The target is the HicB-like antitoxin of toxin-antitoxin system domain-containing protein from Hyphomicrobiales.

Target sequence: MNYAIALIHEENGSFGISFPDFPGCISTASTIDEVIAKGGQALALHVEGMMEDGKTLPHLRGVRELRADPEMADWFEDATVAAIGVDLPKRVVRINISIDQGLLERIDRTAKALGQSRSAFLADAAKLHIADN

Starting minibinder sequence: SPLDLEKIEEIVEKVLGEKILEKAKSVTLTRKKTEEGERALLSFFLFGGKQLAIHIFNDEPTSVDLQDKKGKRDEKKEKKLFKALNEYLEKNR

Predicted complex (target, then binder):
Amino acid sequence: MNYAIALIHEENGSFGISFPDFPGCISTASTIDEVIAKGGQALALHVEGMMEDGKTLPHLRGVRELRADPEMADWFEDATVAAIGVDLPKRVVRINISIDQGLLERIDRTAKALGQSRSAFLADAAKLHIADN
Amino acid sequence: SPLDLEKIEEIVEKVLGEKILEKAKSVTLTRKKTEEGERALLSFFLFGGKQLAIHIFNDEPTSVDLQDKKGKRDEKKEKKLFKALNEYLEKNR
Repeated sequence: MNYAIALIHEENGSFGISFPDFPGCISTASTIDEVIAKGGQALALHVEGMMEDGKTLPHLRGVRELRADPEMADWFEDATVAAIGVDLPKRVVRINISIDQGLLERIDRTAKALGQSRSAFLADAAKLHIADN
Repeated sequence: SPLDLEKIEEIVEKVLGEKILEKAKSVTLTRKKTEEGERALLSFFLFGGKQLAIHIFNDEPTSVDLQDKKGKRDEKKEKKLFKALNEYLEKNR
């Protein structure tokens, strides 16, 4: 469905995979099969974390667009290019709401106690209410 | 928590250099609970274009992955950082 471009580099029998649209999302391994599998897992976890934090996903650039970026020139040198499949949840929409301050404080305390963001707490509560009716 | 972000950042600077985080563009922490346990991923875009990922399972590091600005793996520094993280855990259990 969605594919992120990855760059794979080899040196001295070792491999690295990086995702230009996800700075810091990398993996390394001793074989190309391992680095691709590990990289895909790292990307999926990274995207899930961004979604849970309410962050906007970056624009997924294609190979042509990335090659045109002068900041990527060094990264494409000696790189094997791969397209790595990633599951993206439904597009997150930013909304503004008005809510009682006291209720919001209770929401934030409860969300923190449950290990959830404010957005995740509110979405879960809404899902439960929707399902019950 | 034995491996919180602030402690991990301190260990990263000790191993990779005091100023490696000074102009870091991003640090992302991601956690996911599964039936087998909790997975976490720390993703760093570091000074000089280096990139670092630390994989954690149930509060224990499982791998340290480090690429330089040209995408090349730095296995020596990976092993050094992995050792430092585990030594910290042993002292603080």

All structures and binding effects described here are computed predictions, and none was measured in an experiment.

## Candidate 1

What does K32F/E75A do to the starting binder?

Result: The pair is predicted to weaken binding greatly, and the parent stays. In the parent, binder Lys32 on strand 1 lies against target Leu45 and forms a salt bridge with target Glu48, while binder Glu75 on helix 2 only grazes target Ser14. Phenylalanine cannot supply that charge pairing, which may matter. However, the candidate yields no reliable pose, and neither mutation is tested alone.

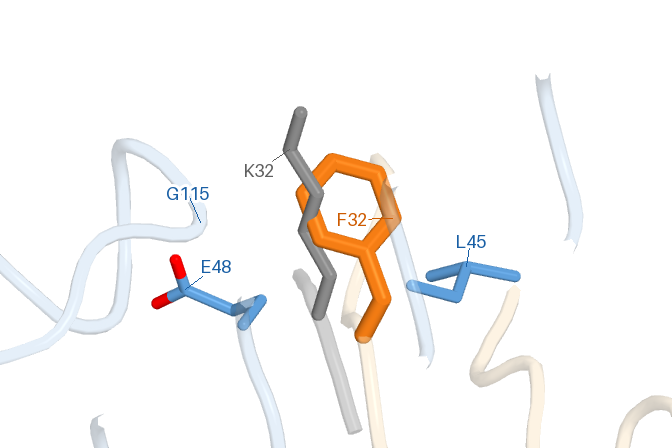
K32F near target Leu45 and Glu48, with the old side chain gray, the new one orange and target residues blue. Dashes in these pictures mark polar contacts in a single prediction; the description keeps to bonds found in a majority of the models.

## Candidate 2

How does F45L/Q51M/K72V compare with the parent?

Result: It is inferior by the score and is dropped. On binder strand 2, Leu45 still meets target Pro23, as phenylalanine did. On strand 3, Met51 gives up glutamine's hydrogen bond to the target Gly24 backbone and its contact with target Trp75. On strand 5, Val72 touches target Glu11 without lysine's salt bridge. Trading polar partners for hydrophobic ones is a plausible cost.

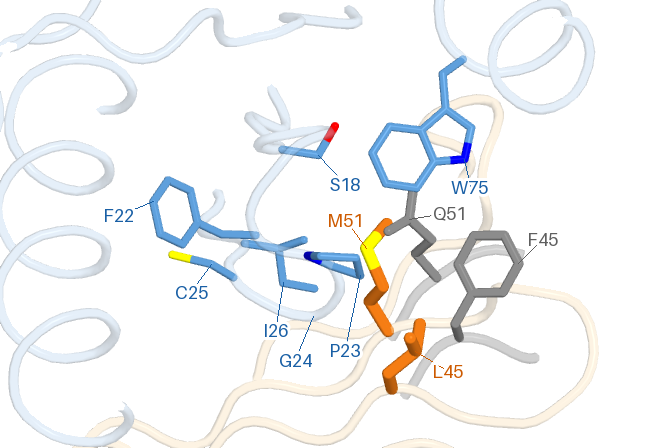
Q51M and F45L beside target Pro23, Gly24, Ile26 and Trp75.

## Candidate 3

What follows from R73M on binder strand 5?

Result: The modelled interface deteriorates, so arginine stays. Binder Arg73 hydrogen-bonds to target Ser14, Thr28 and the Ala29 backbone. Methionine lies instead along target Glu11, Ser14, Phe15 and Gly16, hydrogen-bonding only through its own backbone, to Glu11. The salt bridge from binder Asp65 to target Lys38 also disappears. This hydroxyl-bearing patch appears to prefer a long hydrogen-bond donor.

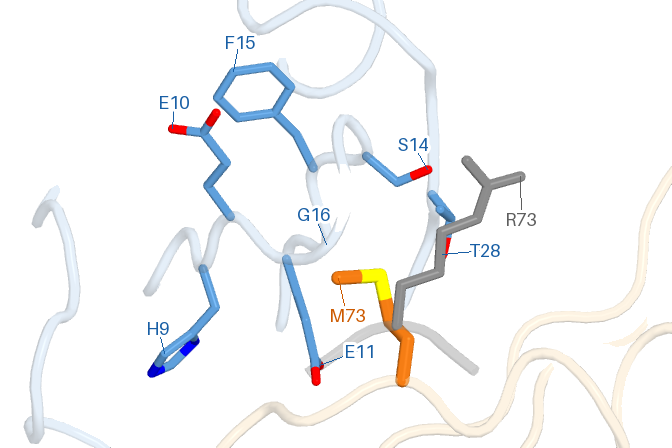
R73M among target Glu11, Ser14, Phe15, Gly16 and Thr28.

## Candidate 4

What is the effect of L41I/Q67M?

Result: It is predicted to weaken binding and is not kept. Binder Ile41 on strand 2 meets target Ala42 and Leu45, just as leucine did. Binder Met67 on strand 4 retains glutamine's contacts with target Gly16 and Ile26 and adds Thr28. Elsewhere, hydrogen bonds to target His46, Trp75 and His9 vanish. These indirect losses may explain the outcome, but cannot be assigned to either mutation.

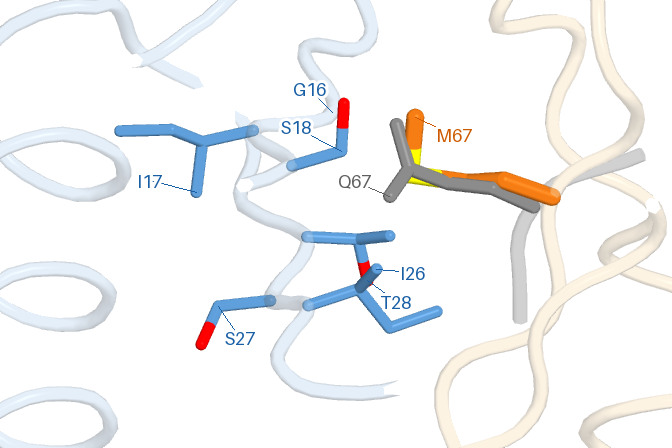
Q67M with target Gly16, Ile26 and Thr28.

## Candidate 5

How does the binder fare with L52M/D68K?

Result: The modelled interface improves, and this candidate becomes the parent. Binder residue 52 on strand 3 hardly reaches the target as either leucine or methionine. On strand 4, Asp68 only brushed target Trp75, whereas Lys68 forms a salt bridge with target Glu11. Binder Gln67 also gains hydrogen bonds to the target backbone at Ile17 and Ser27. A positive charge near Glu11 is chemically sensible, though the credit belongs to the pair.

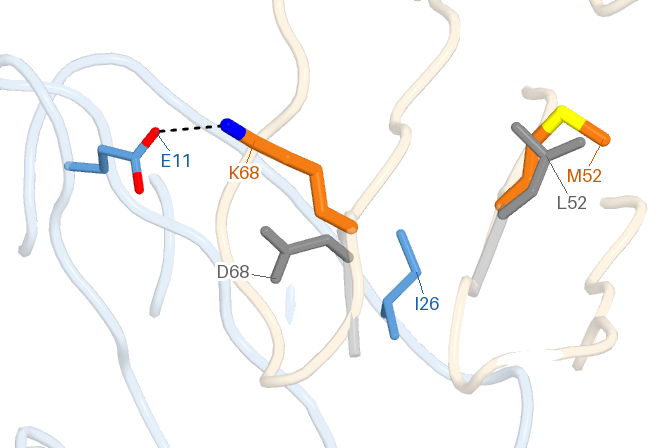
L52M and D68K with target Glu11 and Ile26.

## Candidate 6

What happens with S26H/S43K/Q67F?

Result: The candidate is far inferior by the score and is discarded. Binder His26 and Lys43, on strands 1 and 2, press against target Pro23 and against Gly24 and His46 respectively, where the serines made only slight contact. Binder Phe67 spreads across the target from Gly16 to Trp75 but loses glutamine's backbone hydrogen bonds. The salt bridge between binder Lys72 and target Glu11 goes too. The combined bulk may crowd the interface despite the added contact.

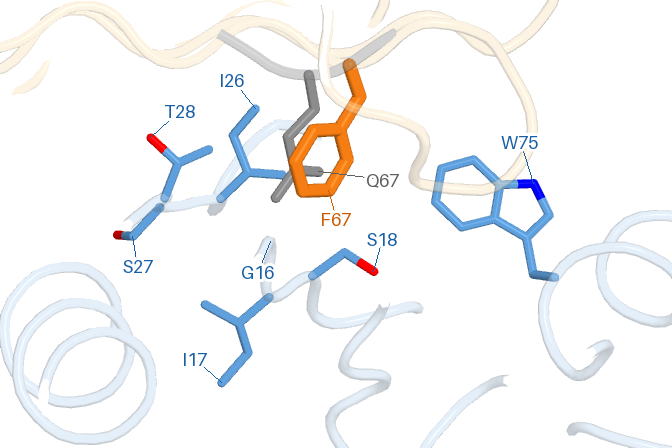
Q67F against target Gly16, Ile17, Ser18, Ile26, Thr28 and Trp75.

## Candidate 7

What does T30A change on binder strand 1?

Result: This mutation is predicted to strengthen binding and is carried forward. Binder Thr30 touched target Leu45 and Gly49 and hydrogen-bonded to their backbones, while alanine keeps only the Leu45 contact. Elsewhere, binder His55 and Ser63 pick up target Lys38. The local losses do not explain the gain, but a smaller side chain may let the strand settle more comfortably against the target helix.

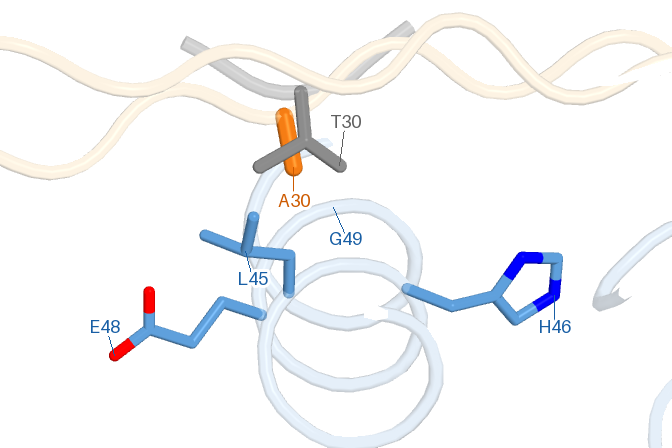
T30A facing target Leu45, His46, Glu48 and Gly49.

## Candidate 8

Where does T34E/S63Q stand against the parent?

Result: It is superior by the score, and both mutations are kept. Binder residue 34 on strand 1 has no lasting target contact before or after. On strand 4, Ser63 hydrogen-bonded to target Lys38, and the longer Gln63 retains that partner while reaching the side chain and backbone of target Thr28. Binder Asp65 meanwhile loses its bonds to Lys38 and the Thr28 backbone. Glutamine's reach is the likelier benefit, though it is not tested separately.

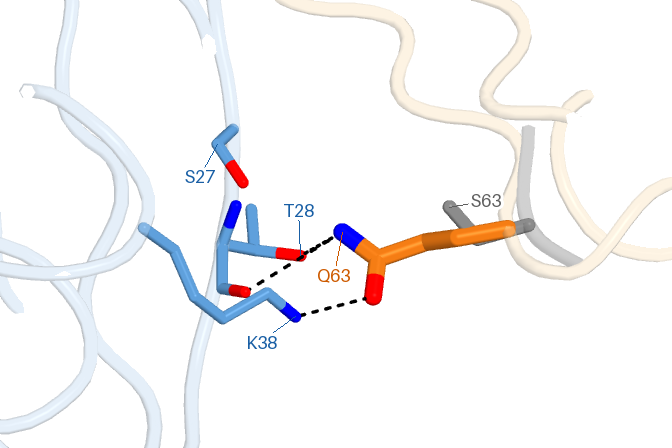
S63Q with target Ser27, Thr28 and Lys38, the old binder overlaid on the new pose.

## Candidate 9

How does the interface respond to D65A?

Result: The modelled interface deteriorates, and the parent is unchanged. Binder Asp65 on strand 4 rests on target Ile26, Ser27 and Thr28 and hydrogen-bonds to Thr28. Alanine keeps Ile26 and Ser27 but loses Thr28, and binder Gln63 also loses its hydrogen bond to that threonine's side chain. The carboxylate seems to support a polar network that a methyl group cannot maintain.

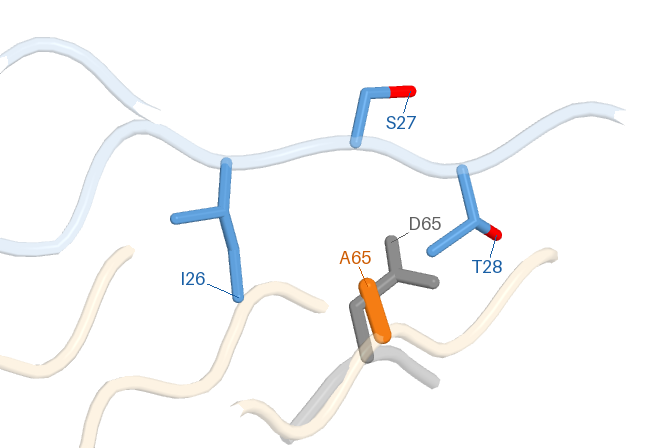
D65A beside target Ile26, Ser27 and Thr28.

## Candidate 10

What comes of R39A/A53Y/G71K?

Result: Binding is predicted to weaken sharply, so none of these is adopted. In the parent, binder Ala53 on strand 3 sits against target Ile26. Binder Arg39 on strand 2 skims target Leu45, and binder Gly71 on strand 5 skims target His9, Glu11 and Trp75. Tyrosine may be too large for alanine's place, but with no dependable pose for the candidate, the cause remains open.

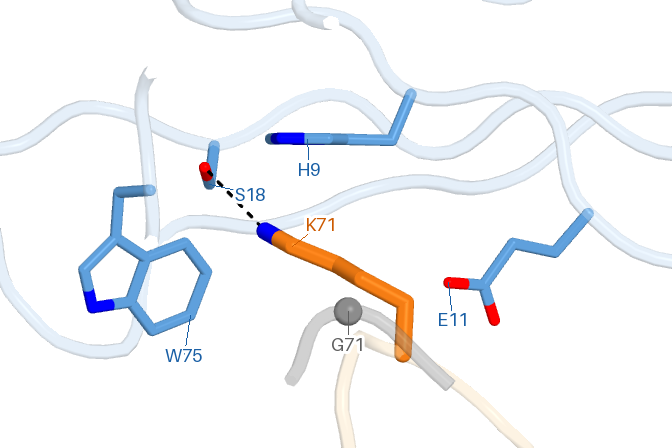
G71K near target His9, Glu11, Ser18 and Trp75.

## Candidate 11

What is the outcome of A40W on binder strand 2?

Result: It is inferior by the score, and alanine remains. Binder Ala40 lightly touches target Leu45, while tryptophan finds no steady target partner. Binder Ser43 and His55 lose hydrogen bonds to the target backbone at Gly24 and Ile26, and binder Ala53 loses contact with Ile26. The large ring may disturb the binder's own packing and shift the neighbouring strands.

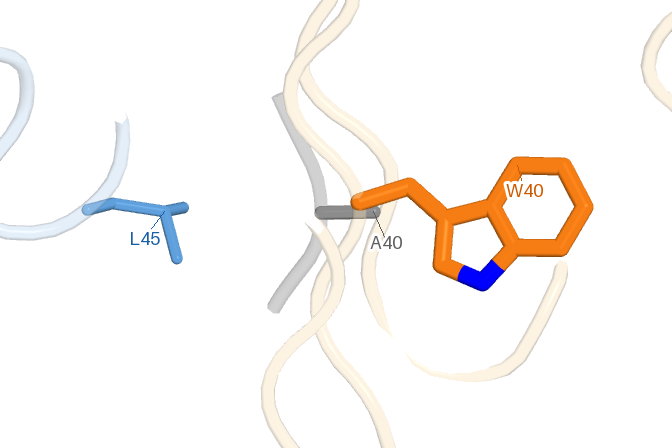
A40W with target Leu45.

## Candidate 12

How does R39Q/Q67P affect the complex?

Result: The modelled interface deteriorates severely, and the parent stands. Binder Arg39 had little contact with target Leu45, but binder Gln67 lay on target Ile26 and Trp75 and hydrogen-bonded to the Ser27 backbone. Proline lacks a backbone NH and often disrupts strands, making it the more likely culprit. No trustworthy pose emerges to support that inference.

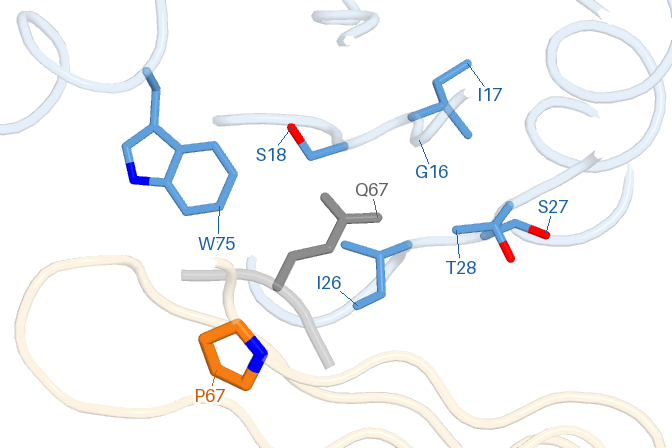
Q67P with target Gly16, Ile26, Ser27 and Trp75.

## Candidate 13

What does G71R do on binder strand 5?

Result: It is predicted to weaken binding and is set aside. Binder Gly71 scarcely meets the target, whereas arginine lies against target His9 and Trp75. Binder Ser43 loses its hydrogen bond to the target Gly24 backbone. The contacts offer no clear explanation. Glycine may permit a backbone shape, just after the loop, that both arginine and the earlier lysine adopt less easily.

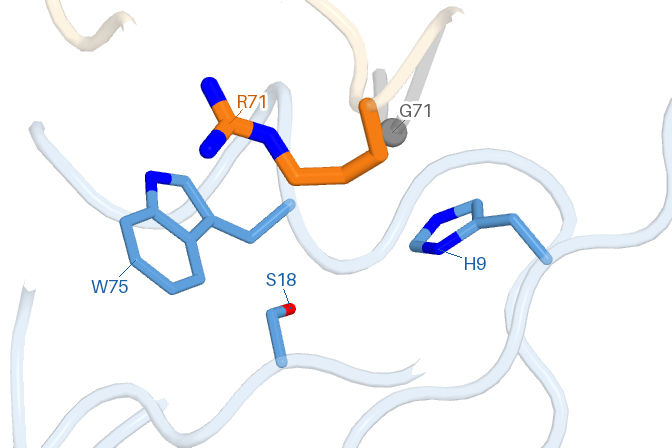
G71R near target His9, Ser18 and Trp75.

## Candidate 14

How does R39F/Q67W compare?

Result: The pair is inferior by the score and is not retained. Binder Phe39 stays at the fringe, much like arginine, grazing target Gln41 and Leu45. Binder Trp67 covers target Gly16, Ile17, Ser18 and Ile26 and hydrogen-bonds to Thr28, but gives up glutamine's Trp75 contact and its bond to the Ser27 backbone. As with phenylalanine here, a rigid ring may fit poorly, although neither is tested alone.

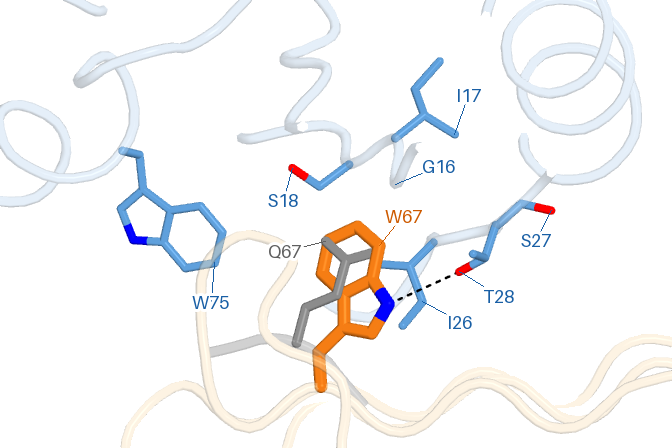
Q67W over target Gly16, Ile17, Ser18, Ile26 and Thr28.

## Candidate 15

What happens when T28S/A53S/Q67M is introduced?

Result: The modelled interface improves, making this the parent. On binder strand 1, Ser28 largely relinquishes threonine's contacts with target His46 and Lys55. Binder Ser53 keeps alanine's contact with target Ile26 and adds hydrogen bonds to the Gly24 and Ile26 backbones. Binder Met67 loses glutamine's hydrogen bond but lies across target Gly16, Ile26 and Trp75.

A small hydroxyl plausibly suits the exposed target backbone. Q67M also appeared in the inferior candidate 4, so its own contribution is uncertain.

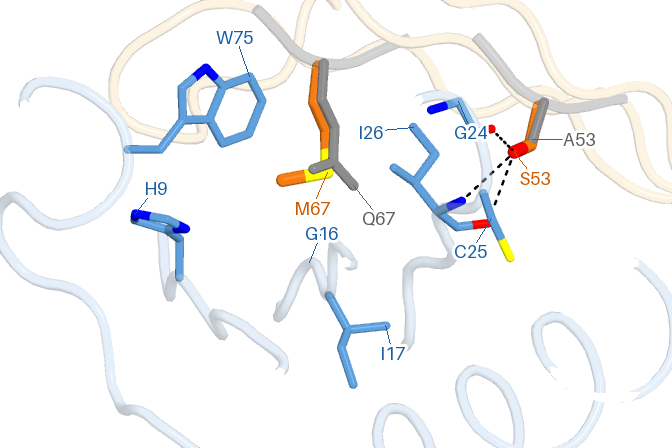
Q67M and A53S with target Gly16, Gly24, Ile26 and Trp75.

## Candidate 16

What does F45G/D65A do to this parent?

Result: It is predicted to weaken binding, and the parent is retained. Without the phenylalanine ring, binder Gly45 hardly reaches target Pro23. Binder Ala65 keeps only target Ile26, losing aspartate's Ser27 contact and hydrogen bonds to Thr28. Binder Lys32 also loses its salt bridge with target Glu48. The outcome agrees with D65A alone, so the separate cost of F45G is unknown.

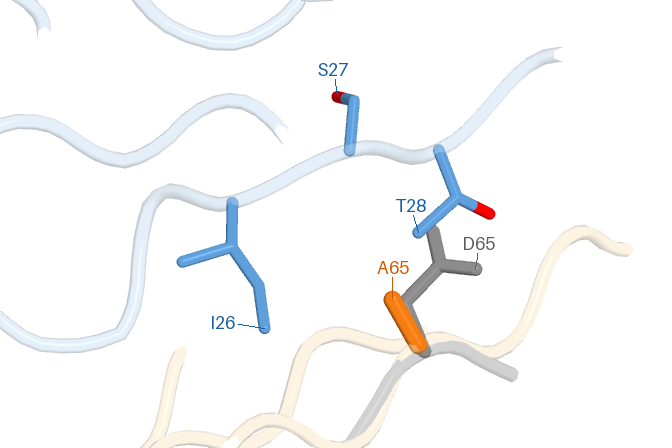
D65A next to target Ile26, Ser27 and Thr28.

## The final design

Candidate 15 is the best overall. It carries T28S/T30A/T34E/L52M/A53S/S63Q/Q67M/D68K, is far superior to the start by the score, and has a confidently predicted interface.

Final sequence: SPLDLEKIEEIVEKVLGEKILEKAKSVSLARKKEEEGERALLSFFLFGGKQMSIHIFNDEPTQVDLMKKKGKRDEKKEKKLFKALNEYLEKNR

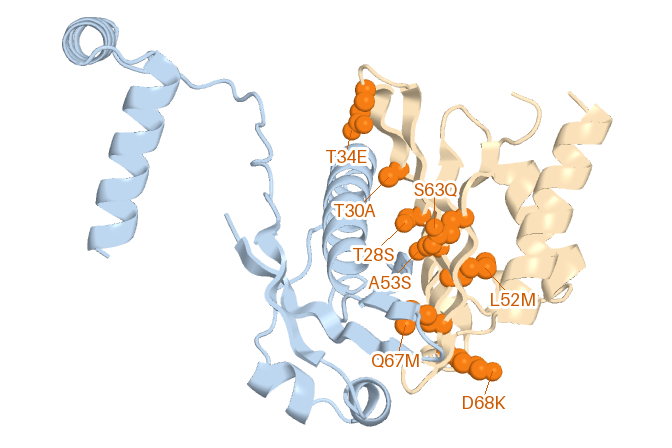
The final complex, with the target pale blue, the binder pale orange and side chains that differ from the start as orange spheres.

## What the target wants

The predictions favor a binder sheet that combines modest hydrophobic packing with well-placed polar groups. Around target Thr28, they favor an acceptor such as binder Asp65 and a long donor such as Arg73, which reaches target Ser14. Both are supported by single mutations. Binder Gln63 adds a long amide linking target Thr28 and Lys38.

Along target Pro23 to Ile26, the favored design offers backbone hydrogen bonds from binder Gln51 and Ser53, a ring at Phe45 against Pro23, and flexible Met67 over target Ile26 and Trp75. Against the target helix, it uses small Ala30 and hydrophobic Leu41 at target Leu45, with Ser43 bonding to target His46. Positive charges at binder Lys32 and Lys70 pair with target Glu48 and Glu77. Of these choices, only Ala30 is tested in isolation.

The predictions disfavor nonpolar replacements at binder positions 65 and 73, and bulky ones at 40 and 71. With less certainty, because other mutations accompany them, they also disfavor aromatics at 32, 53 and 67, lysine at 43 and proline at 67. On this surface, a side chain that touches more of the target often fares worse in the model than a smaller one.